Client: The target is the disulfide bond formation protein DsbA from Sphingosinicellaceae.

Target sequence: MTTPAQLRIDFVSDVVCPWCVIGLKSLEQALVNLAGEVTADWHFHPFELNPGMAPEGENSAEHIARKYGRPPEAGAAAREQIKAMGEQLGFRFKGGPDAMIWNTHDCHRLLHWAQMAGKAHALKTALFEAHFSRAEPLNDPEVLVAAAAGAGLDAGAAREVLASGRYADEVNAAQNWWRQEQDVHAVPAIIFNGKYAIMGGQPPATFEKVIRRIVAGEV

Starting minibinder sequence: MSESKVKELLEDLAASLSLDEGYDFGPFKRVKDDLYEVEATNNRGELVRFQAIVKGDLVLSFKRVN

This is the structural model for those sequences.
């Protein structure tokens, strides 16, 4: 008789991070492939890639070019790679020249609340879909409320979290801890059992290999 | 795994991350054992360093160390 190993997963990410989508979906696929071997315990942690982003947001291509010091065409291959990886994982990236990058602080406030209700994984997925699959504006509270409702959270409560300013201090404290105490400057950062980190949007086979080694005590 | 394959692995990793700022990465160098390091220049012209822990073909850590 075998009991599945318990696996704590700390997932440090941002809602506007396309590699965080790949990391999440790849890890989900790896856990499916490991069904019966592990039971996952998910914890989602905030990381704002663009904490100074204006409320009106910015065109994604212009933002990436300015942030990374590259001409807009230099990122085209990476965008096609991410889109193809998403398709393989069952996640559609809409993309296009009108794609936006938004301030995500309120998204993380809502995710903090969702974690307390045990719905953070569902809400993270819904926010990724709103942003990347449907190109919905993350600066619109009704987009965020709809994502929460789709994740099984109470829409009225979600609206109140957004209106009240609640959890801002908790979000700021958490991401400061990840940046300053854990030296995280890139996402996704995925920590297993509080010890073993995997960085980036890795394929499912990589997560399977790492998880098996962790469970076997080989790391 | 050869050092050149590990360096390729680390370059692929860096390409699969979203970063908190723009970095112009130099070459990855082995420091000792499983530990690799890369220097980068950020958007403000500051020299920063990242370290990675690599065991076999797995990258188990990638952190800024200054």
């Amino acid at each position: 008789m075998t009991t599945p190993a318990q696996l704590r997963i700390d997932f440090v990410s941002d809602v506007v991070c396309p590699w965080c989508v790949i990391g999440l979906k790849s890890l989900e696929q790896a856990l499916v492939n490991l069904a019966g071997e592990v039971t996952a315990d998910w914890h989602f942690h905030p990381f704002e890639l663009n904490p100074g982003m204006a409320p009106e947001g910015e065109n994604s291509a212009e933002h990436i070019a300015r942030k990374y010091g590259r001409p807009p065409e230099a990122g085209a291959a990476a965008r096609e790679q991410i889109k193809a990886m998403g398709e393989q994982l069952g996640f559609r990236f809409k993309g296009g020249p009108d794609a936006m990058i938004w301030n995500t602080h309120d998204c993380h406030r809502l995710l903090h609340w969702a974690q307390m209700a045990g719905k953070a994984h569902a809400l993270k997925t819904a926010l990724f879909e709103a942003h990347f699959s449907r190109a919905e504006p993350l600066n619109d509270p009704e987009v965020l409320v709809a994502a929460a409702a789709g994740a099984g959270l109470d829409a009225g409560a979600a609206r109140e979290v957004l209106a009240s300013g609640r959890y801002a201090d908790e979000v700021n404290a958490a991401q400061n801890w990840w940046r300053q105490e854990q030296d995280v400057h890139a996402v996704p950062a995925i920590i297993f059992n509080g010890k073993y980190a995997i960085m980036g949007g890795q394929p499912p086979a990589t997560f399977e290999k790492v998880i098996r080694r962790i469970v076997a005590g080989e790391v | 795994m050869s050092e050149s394959k590990v360096k390729e692995l680390l370059e692929d990793l860096a390409a699969s991350l979203s970063l908190d700022e723009g970095y112009d990465f130099g070459p990855f160098k082995r420091v000792k054992d499983d530990l690799y390091e890369v220097e980068a220049t950020n958007n403000r012209g500051e020299l920063v360093r990242f370290q990675a822990i690599v065991k076999g073909d797995l990258v188990l850590s990638f952190k800024r160390v200054n």

Consultant: Every structure here is predicted, and each verdict on binding is computed from those structures rather than measured.

Client: The first round makes two loop edits in the binder, Glu21 to His and Ser61 to Phe. What happens?

Consultant: The variant is predicted to bind more weakly, so the starting design remains the parent, the one that further edits build on. In that design, Glu21 only grazes the target's Lys67 and Tyr68, and Ser61 only grazes its Met199. The variant cannot be placed reliably on the target, and those faint contacts do not explain the loss or show which edit causes it.

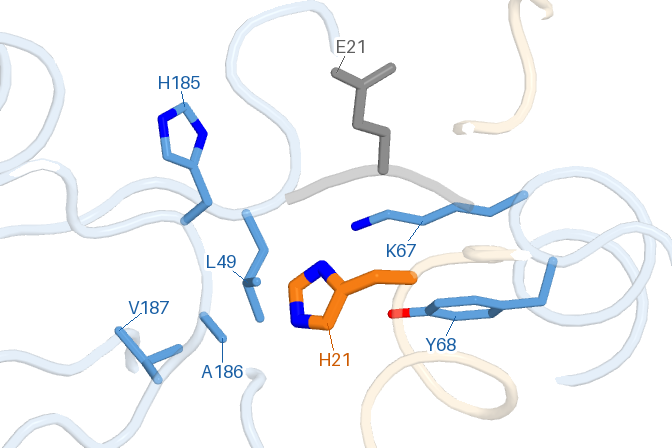
Glu21 to His is overlaid on the parent's pose, with the old side chain gray, the new one orange and target residues, including Lys67 and Tyr68, blue. The close-ups each come from a single predicted structure, whose polar contacts are dashed; only those that persist from model to model count as bonds in the text.

Client: What about Gly56 to Leu, in a binder loop?

Consultant: Predicted binding is about the same, and the parent stays. Glycine has no steady partner, whereas leucine reaches Arg213 on a target helix. Elsewhere, binder Leu19 stops resting against target Tyr68. The new contact brings no evident net benefit.

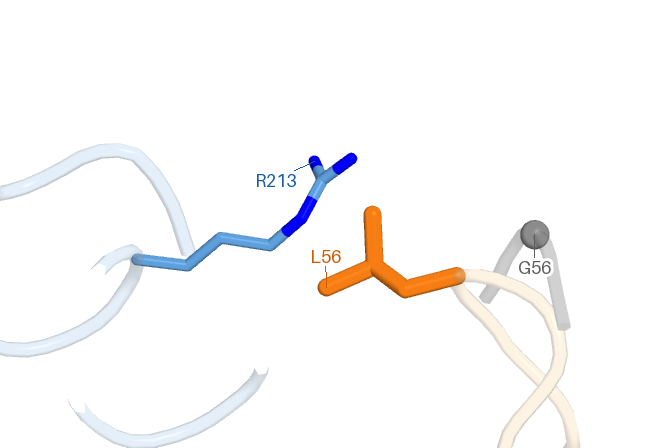
Gly56 to Leu is shown with target Arg213.

Client: And Leu60 to Phe, on the binder's fourth strand?

Consultant: This one is predicted to bind more tightly and becomes the parent. Leucine only skims Ala197 and Ile198 on a target strand, while phenylalanine settles against the target's Ile198 and Val219. The larger ring probably reaches a nonpolar surface that leucine cannot cover well. Binder Asp57 also gains packing against target Lys209, while binder Leu19 loses its packing against target Tyr68.

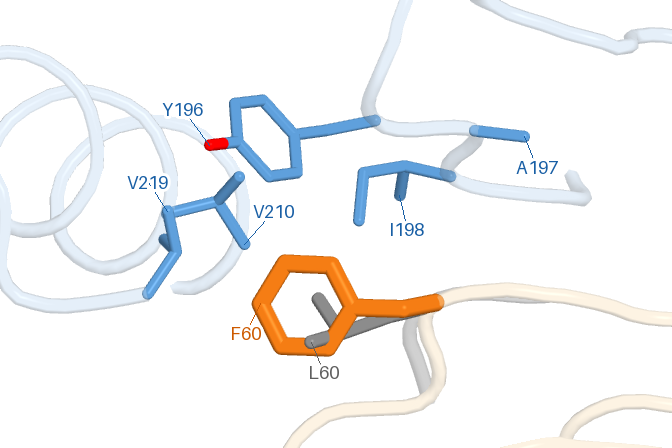
Leu60 to Phe is shown with target Ala197, Ile198, Val210 and Val219.

Client: How does the binder fare with Ser16 to Leu, in the loop after its first helix?

Consultant: It is expected to be a much weaker binder, so serine stays. Ser16 lies against target Trp19 and forms a backbone-to-backbone hydrogen bond with target Gly201. With leucine, no dependable bound arrangement emerges. My inference is that the two backbones come too close here to leave room for a bulky side chain.

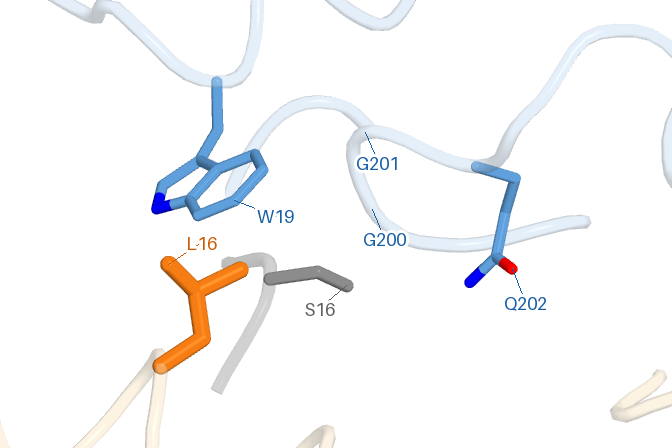
Ser16 to Leu is overlaid on the parent's pose, with target Trp19, Gly200, Gly201 and Gln202.

Client: Back on the fourth strand, what does Leu58 to Ala do?

Consultant: The design is predicted to bind more weakly, and the edit is dropped. Leu58 lies across Lys209, Val210 and Arg213 on a target helix. Lysine and arginine have long hydrocarbon stems, so they can offer leucine a nonpolar surface despite their charged tips. Alanine seems too short to use it, merely brushing target Ile198, Thr206 and Val210. Nearby, binder Phe60 trades target Ile198 for Val210, and binder Asp57 loses its packing against Lys209.

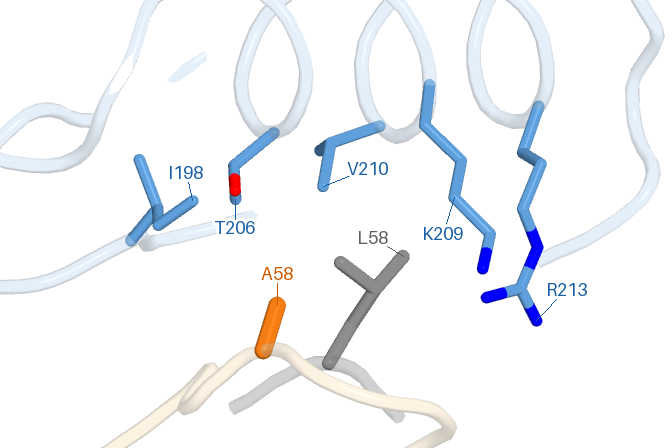
Leu58 to Ala is shown with target Ile198, Thr206, Lys209, Val210 and Arg213.

Client: What comes of Leu19 to Ser, in the same binder loop as Ser16?

Consultant: That gives a new parent, predicted to bind far more tightly. Both residues make backbone hydrogen bonds to target Lys67 and Tyr68, but serine also nestles against target Ala186. Along the loop, binder Ser16 adds a hydrogen bond to the backbone of target Gly201, while binder Asp20 gives up its hydrogen bonds and packing with target His185. A small polar residue may let the whole loop sit more comfortably, even at the cost of some contacts.

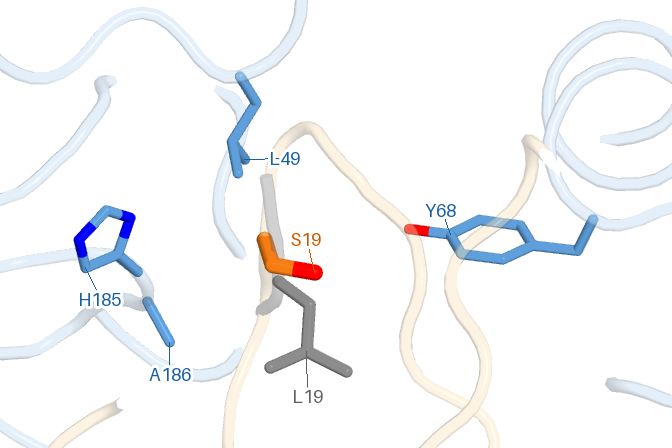
Leu19 to Ser is shown with target Leu49, Tyr68, His185 and Ala186.

Client: And Ser19 to Val at that same position?

Consultant: A much weaker binder is expected, so the parent keeps serine. Valine retains the backbone hydrogen bond to target Lys67, but leans on target Tyr68 instead of bonding to it and loses the Ala186 contact. Binder Asp20 returns to target His185, and binder Ser16 loses its added hydrogen bond. Farther off, binder Leu58 and Phe60 lose target Lys209 and Val219, respectively. Valine's branched, nonpolar bulk may undo the seating that serine allows.

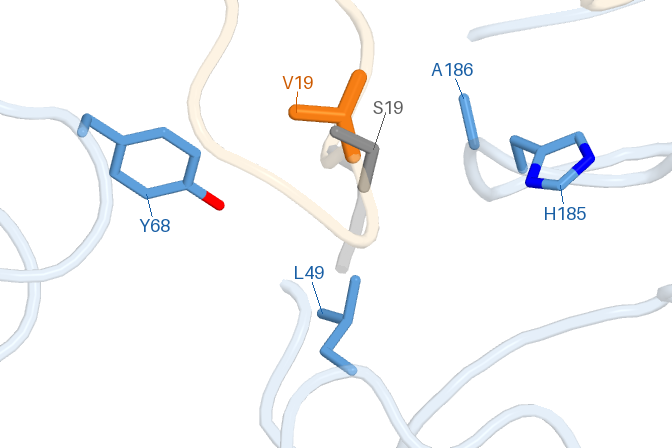
Ser19 to Val is shown with target Leu49, Tyr68, His185 and Ala186.

Client: The next round pairs Asp12 to Phe, in the binder's first helix, with Gly56 to Leu. How does it go?

Consultant: The pair is predicted to bind far more weakly and is not kept. Neither original residue has a steady partner. Phe12 now meets target Trp19, Gly201 and Gln202, and Leu56 meets target Arg213 and Val219. However, binder Leu58 leaves target Lys209 and Arg213 for Ile198, and binder Phe60 loses Val219. The new contacts may displace more useful ones, though this round cannot assign the loss to either edit.

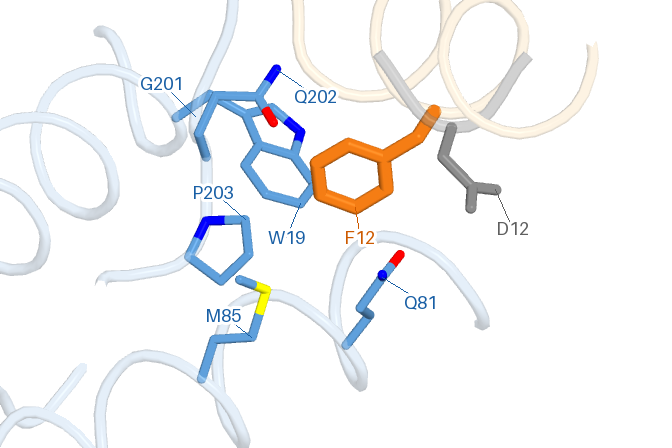
Asp12 to Phe is shown with target Trp19, Met85, Gly201 and Gln202.

Client: What if the binder loop takes Ser16 to Val and Ser19 to Ala together?

Consultant: Then it is expected to be a far weaker binder, and both serines stay. In the parent, Ser16 touches target Trp19 and hydrogen bonds to Gly201, while Ser19 engages target Lys67, Tyr68 and Ala186. The variant's placement is too uncertain to read contacts from. Both hydroxyls disappear and position 16 gains a branch, and any of these changes could matter.

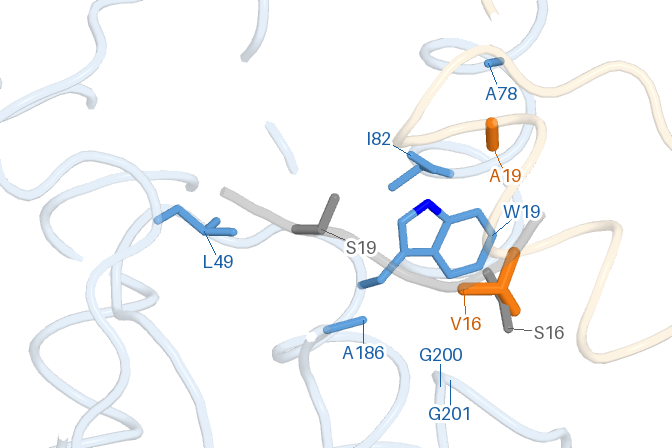
Ser16 to Val and Ser19 to Ala are shown with target Trp19, Leu49, Ala186 and Gly201.

Client: How about Asp12 to Phe alone?

Consultant: It is predicted to bind about as tightly as the parent, which stays. The ring covers target Trp19, Met85, Gly201 and Gln202, where aspartate has no lasting contact. Binder Ser16 gains target Gly200, but binder Phe62 loses target Met199. Touching more of the target does not necessarily help. This also suggests that the earlier loss with Phe12 depends on Leu56 being present.

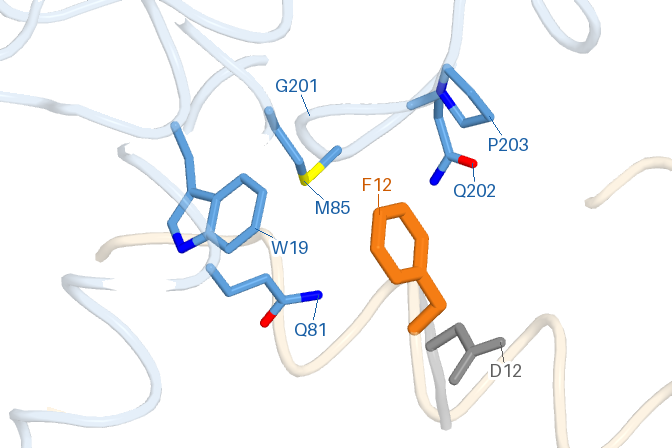
Asp12 to Phe is shown with target Trp19, Gln81, Met85, Gly201 and Gln202.

Client: What about Ser16 to Val in the loop, with Leu58 to Ile on the strand?

Consultant: This variant is predicted to bind much more weakly and is set aside. The parent holds target Trp19 and Gly201 through Ser16, and target Lys209, Val210 and Arg213 through Leu58. The variant has no trustworthy placement to compare. That is true of every variant replacing Ser16, which points toward that position, although isoleucine's different branching could contribute.

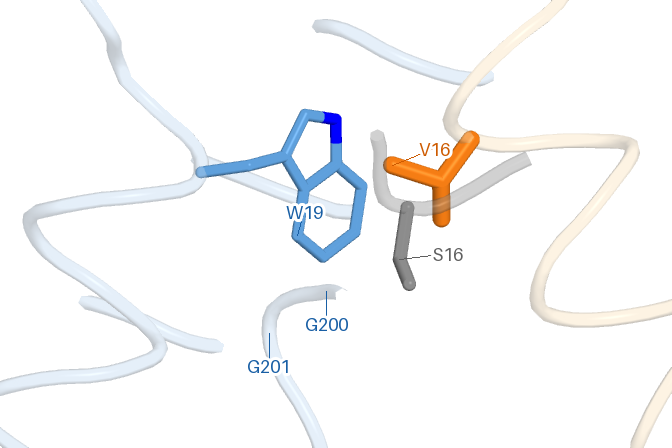
Ser16 to Val is shown with target Trp19, Gly200 and Gly201.

Client: And Ala15 to Gly, in the binder's first helix, together with Gly56 to Leu?

Consultant: The result is expected to be a stronger binder, and both edits enter the parent. Ala15 has a backbone hydrogen bond to target Trp19, whereas glycine hardly meets that residue. Leu56, replacing a glycine with no steady contact, rests on target Arg213 and Val219 and makes a backbone hydrogen bond to target Lys209. Binder Leu58 lets go of Arg213. A more flexible helix end might help Leu56 settle, but neither edit appears alone on this parent, so the credit belongs to the pair.

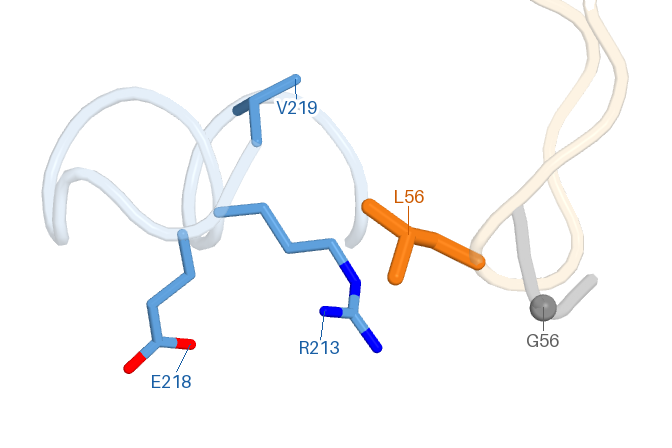
Gly56 to Leu is shown with target Arg213, Glu218 and Val219.

Client: What follows from Leu17 to Met in the loop and Val59 to Gln on the fourth strand?

Consultant: With those edits the design is predicted to bind far more weakly, so neither is kept. Leu17 fits against target Ala186, Met199 and Gly200, while Val59 only skirts target Ala197 and Ile198. The variant finds no convincing position on the target. Losing leucine's shape in that largely nonpolar spot is a plausible cause, but the glutamine could also disturb the strand.

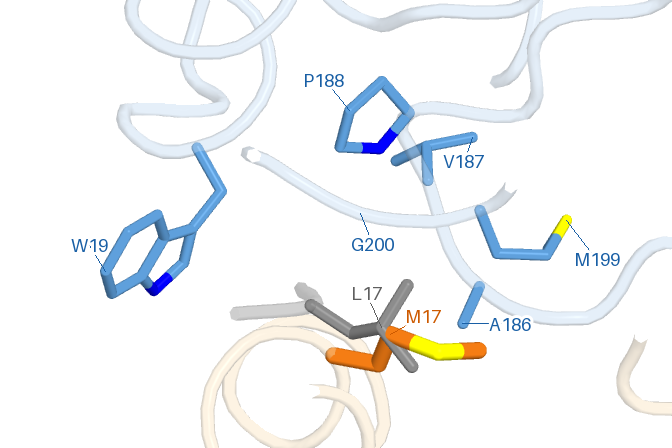
Leu17 to Met is overlaid on the parent's pose, with target Ala186, Met199 and Gly200.

Client: What does Ser19 to Leu, restoring the starting residue, do on this parent?

Consultant: It is expected to make a much weaker binder, and serine is retained. Leucine makes backbone hydrogen bonds to both target Lys67 and Tyr68, where serine now bonds only to Lys67, but it loses target Ala186. Binder Tyr23 and Phe50 also come away from target His185, and binder Leu56 loses its hydrogen bond to target Lys209. As with valine, a larger nonpolar side chain seems to unsettle contacts well beyond its own.

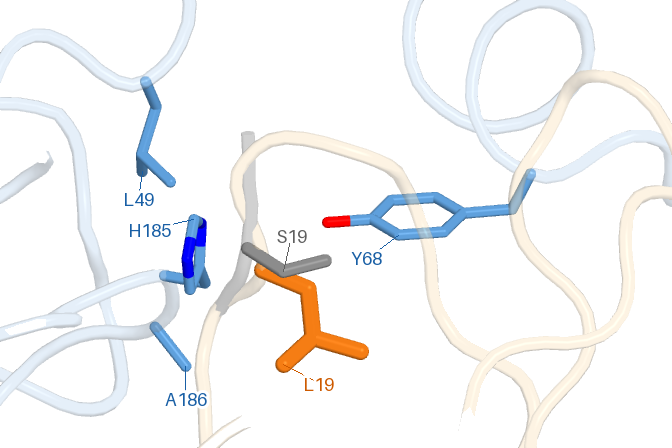
Ser19 to Leu is shown with target Leu49, Tyr68, His185 and Ala186.

Client: How does Phe60 to Ala turn out, on the fourth strand?

Consultant: The variant is predicted to bind much more weakly, so Phe60 stays. The ring spans target Ile198, Val210 and Val219, while alanine only just reaches target Ala197. Binder Leu56 and Leu58 also lose their respective hydrogen bond and packing with target Lys209. Together with the leucine comparison, this suggests that the patch needs a large hydrophobic side chain.

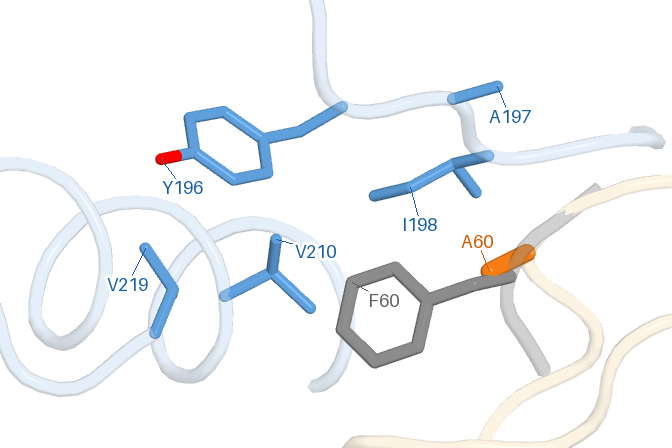
Phe60 to Ala is shown with target Ala197, Ile198, Val210 and Val219.

Client: And Phe50 to Tyr, on the binder's third strand, with Phe60 to Lys?

Consultant: A far weaker binder is expected, leaving the parent unchanged. Phe50 ordinarily touches target His185, and Phe60 covers target Ile198, Val210 and Val219, but how the variant sits is unresolved. Putting a charge against that nonpolar patch is a likely problem, though the tyrosine's effect cannot be separated from it.

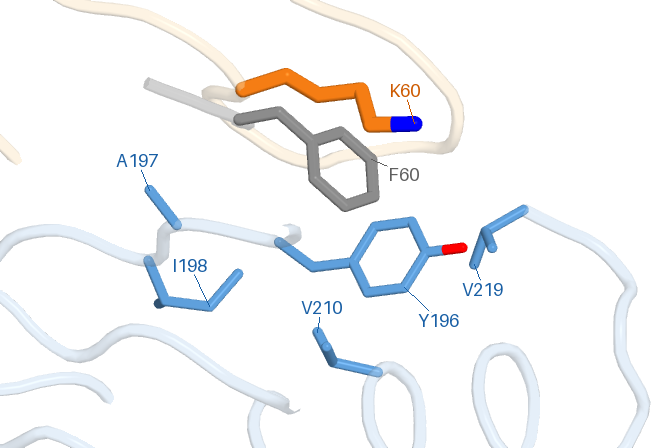
Phe60 to Lys is shown with target Tyr196, Ile198, Val210 and Val219.

Client: What about Leu17 to Tyr, in the binder loop?

Consultant: It is predicted to bind far more weakly and is not carried forward. Tyrosine keeps leucine's contact with target Ala186 but loses Met199 and Gly200. Binder Ser16 loses packing with target Gly201, and binder Tyr23 and Phe50 leave target His185. Gains elsewhere, including a hydrogen bond from binder Asn43 to the backbone of target Lys67, do not compensate. The rigid, polar-tipped ring probably fits poorly in leucine's space.

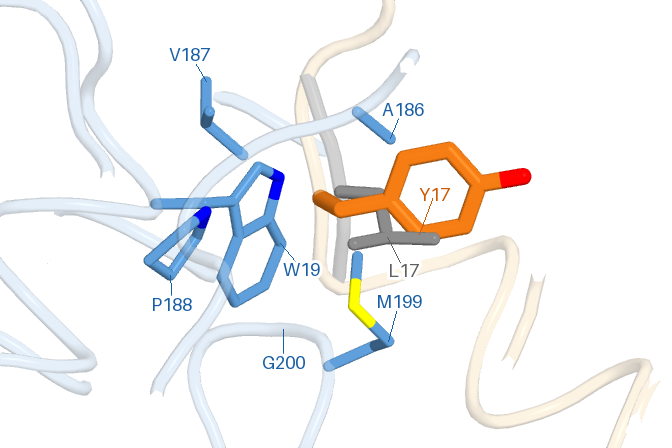
Leu17 to Tyr is shown with target Trp19, Ala186, Met199 and Gly200.

Client: Which design comes out best overall?

Consultant: The one carrying Ala15 to Gly, Leu19 to Ser, Gly56 to Leu and Leu60 to Phe. It is predicted to bind far more tightly than the start, and its interface is modelled with confidence.

Final sequence: MSESKVKELLEDLAGSLSSDEGYDFGPFKRVKDDLYEVEATNNRGELVRFQAIVKLDLVFSFKRVN

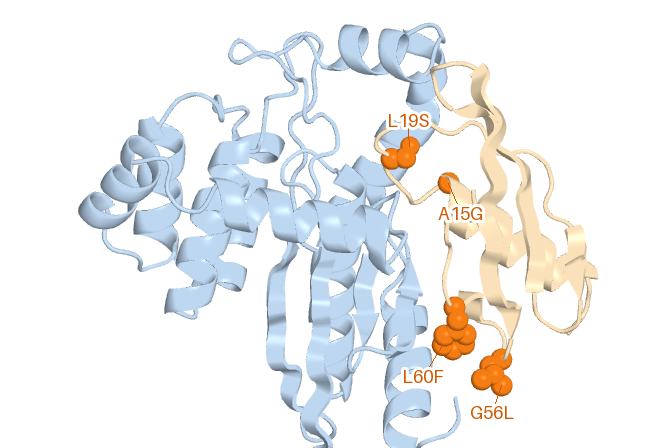
The whole final complex is shown with the target pale blue, the binder pale orange and the side chains that differ from the start as orange spheres.

Client: So what does this target want from a binder?

Consultant: The predictions favor a closely fitted loop and a hydrophobic strand. In the binder's loop, they favor small serines at 16 and 19, beside target Trp19 and Gly201 and target Ala186 respectively, and leucine at 17 against target Met199 and Gly200. Binder Ser18 pairs its backbone with target Val187, and binder Asp20 forms a salt bridge with target Arg179, though no round tests either.

On the strand, they favor a large nonpolar ring at 60 over target Ile198, Val210 and Val219, and leucine at 58 against target Lys209 and Val210. Binder Gly15 and Leu56 are favored as a pair. The predictions argue against added bulk at 16 or 19, tyrosine at 17, alanine at 58 or 60, and probably a charge at 60. They also caution against adding hydrophobic contacts at the edges at the expense of those already in place.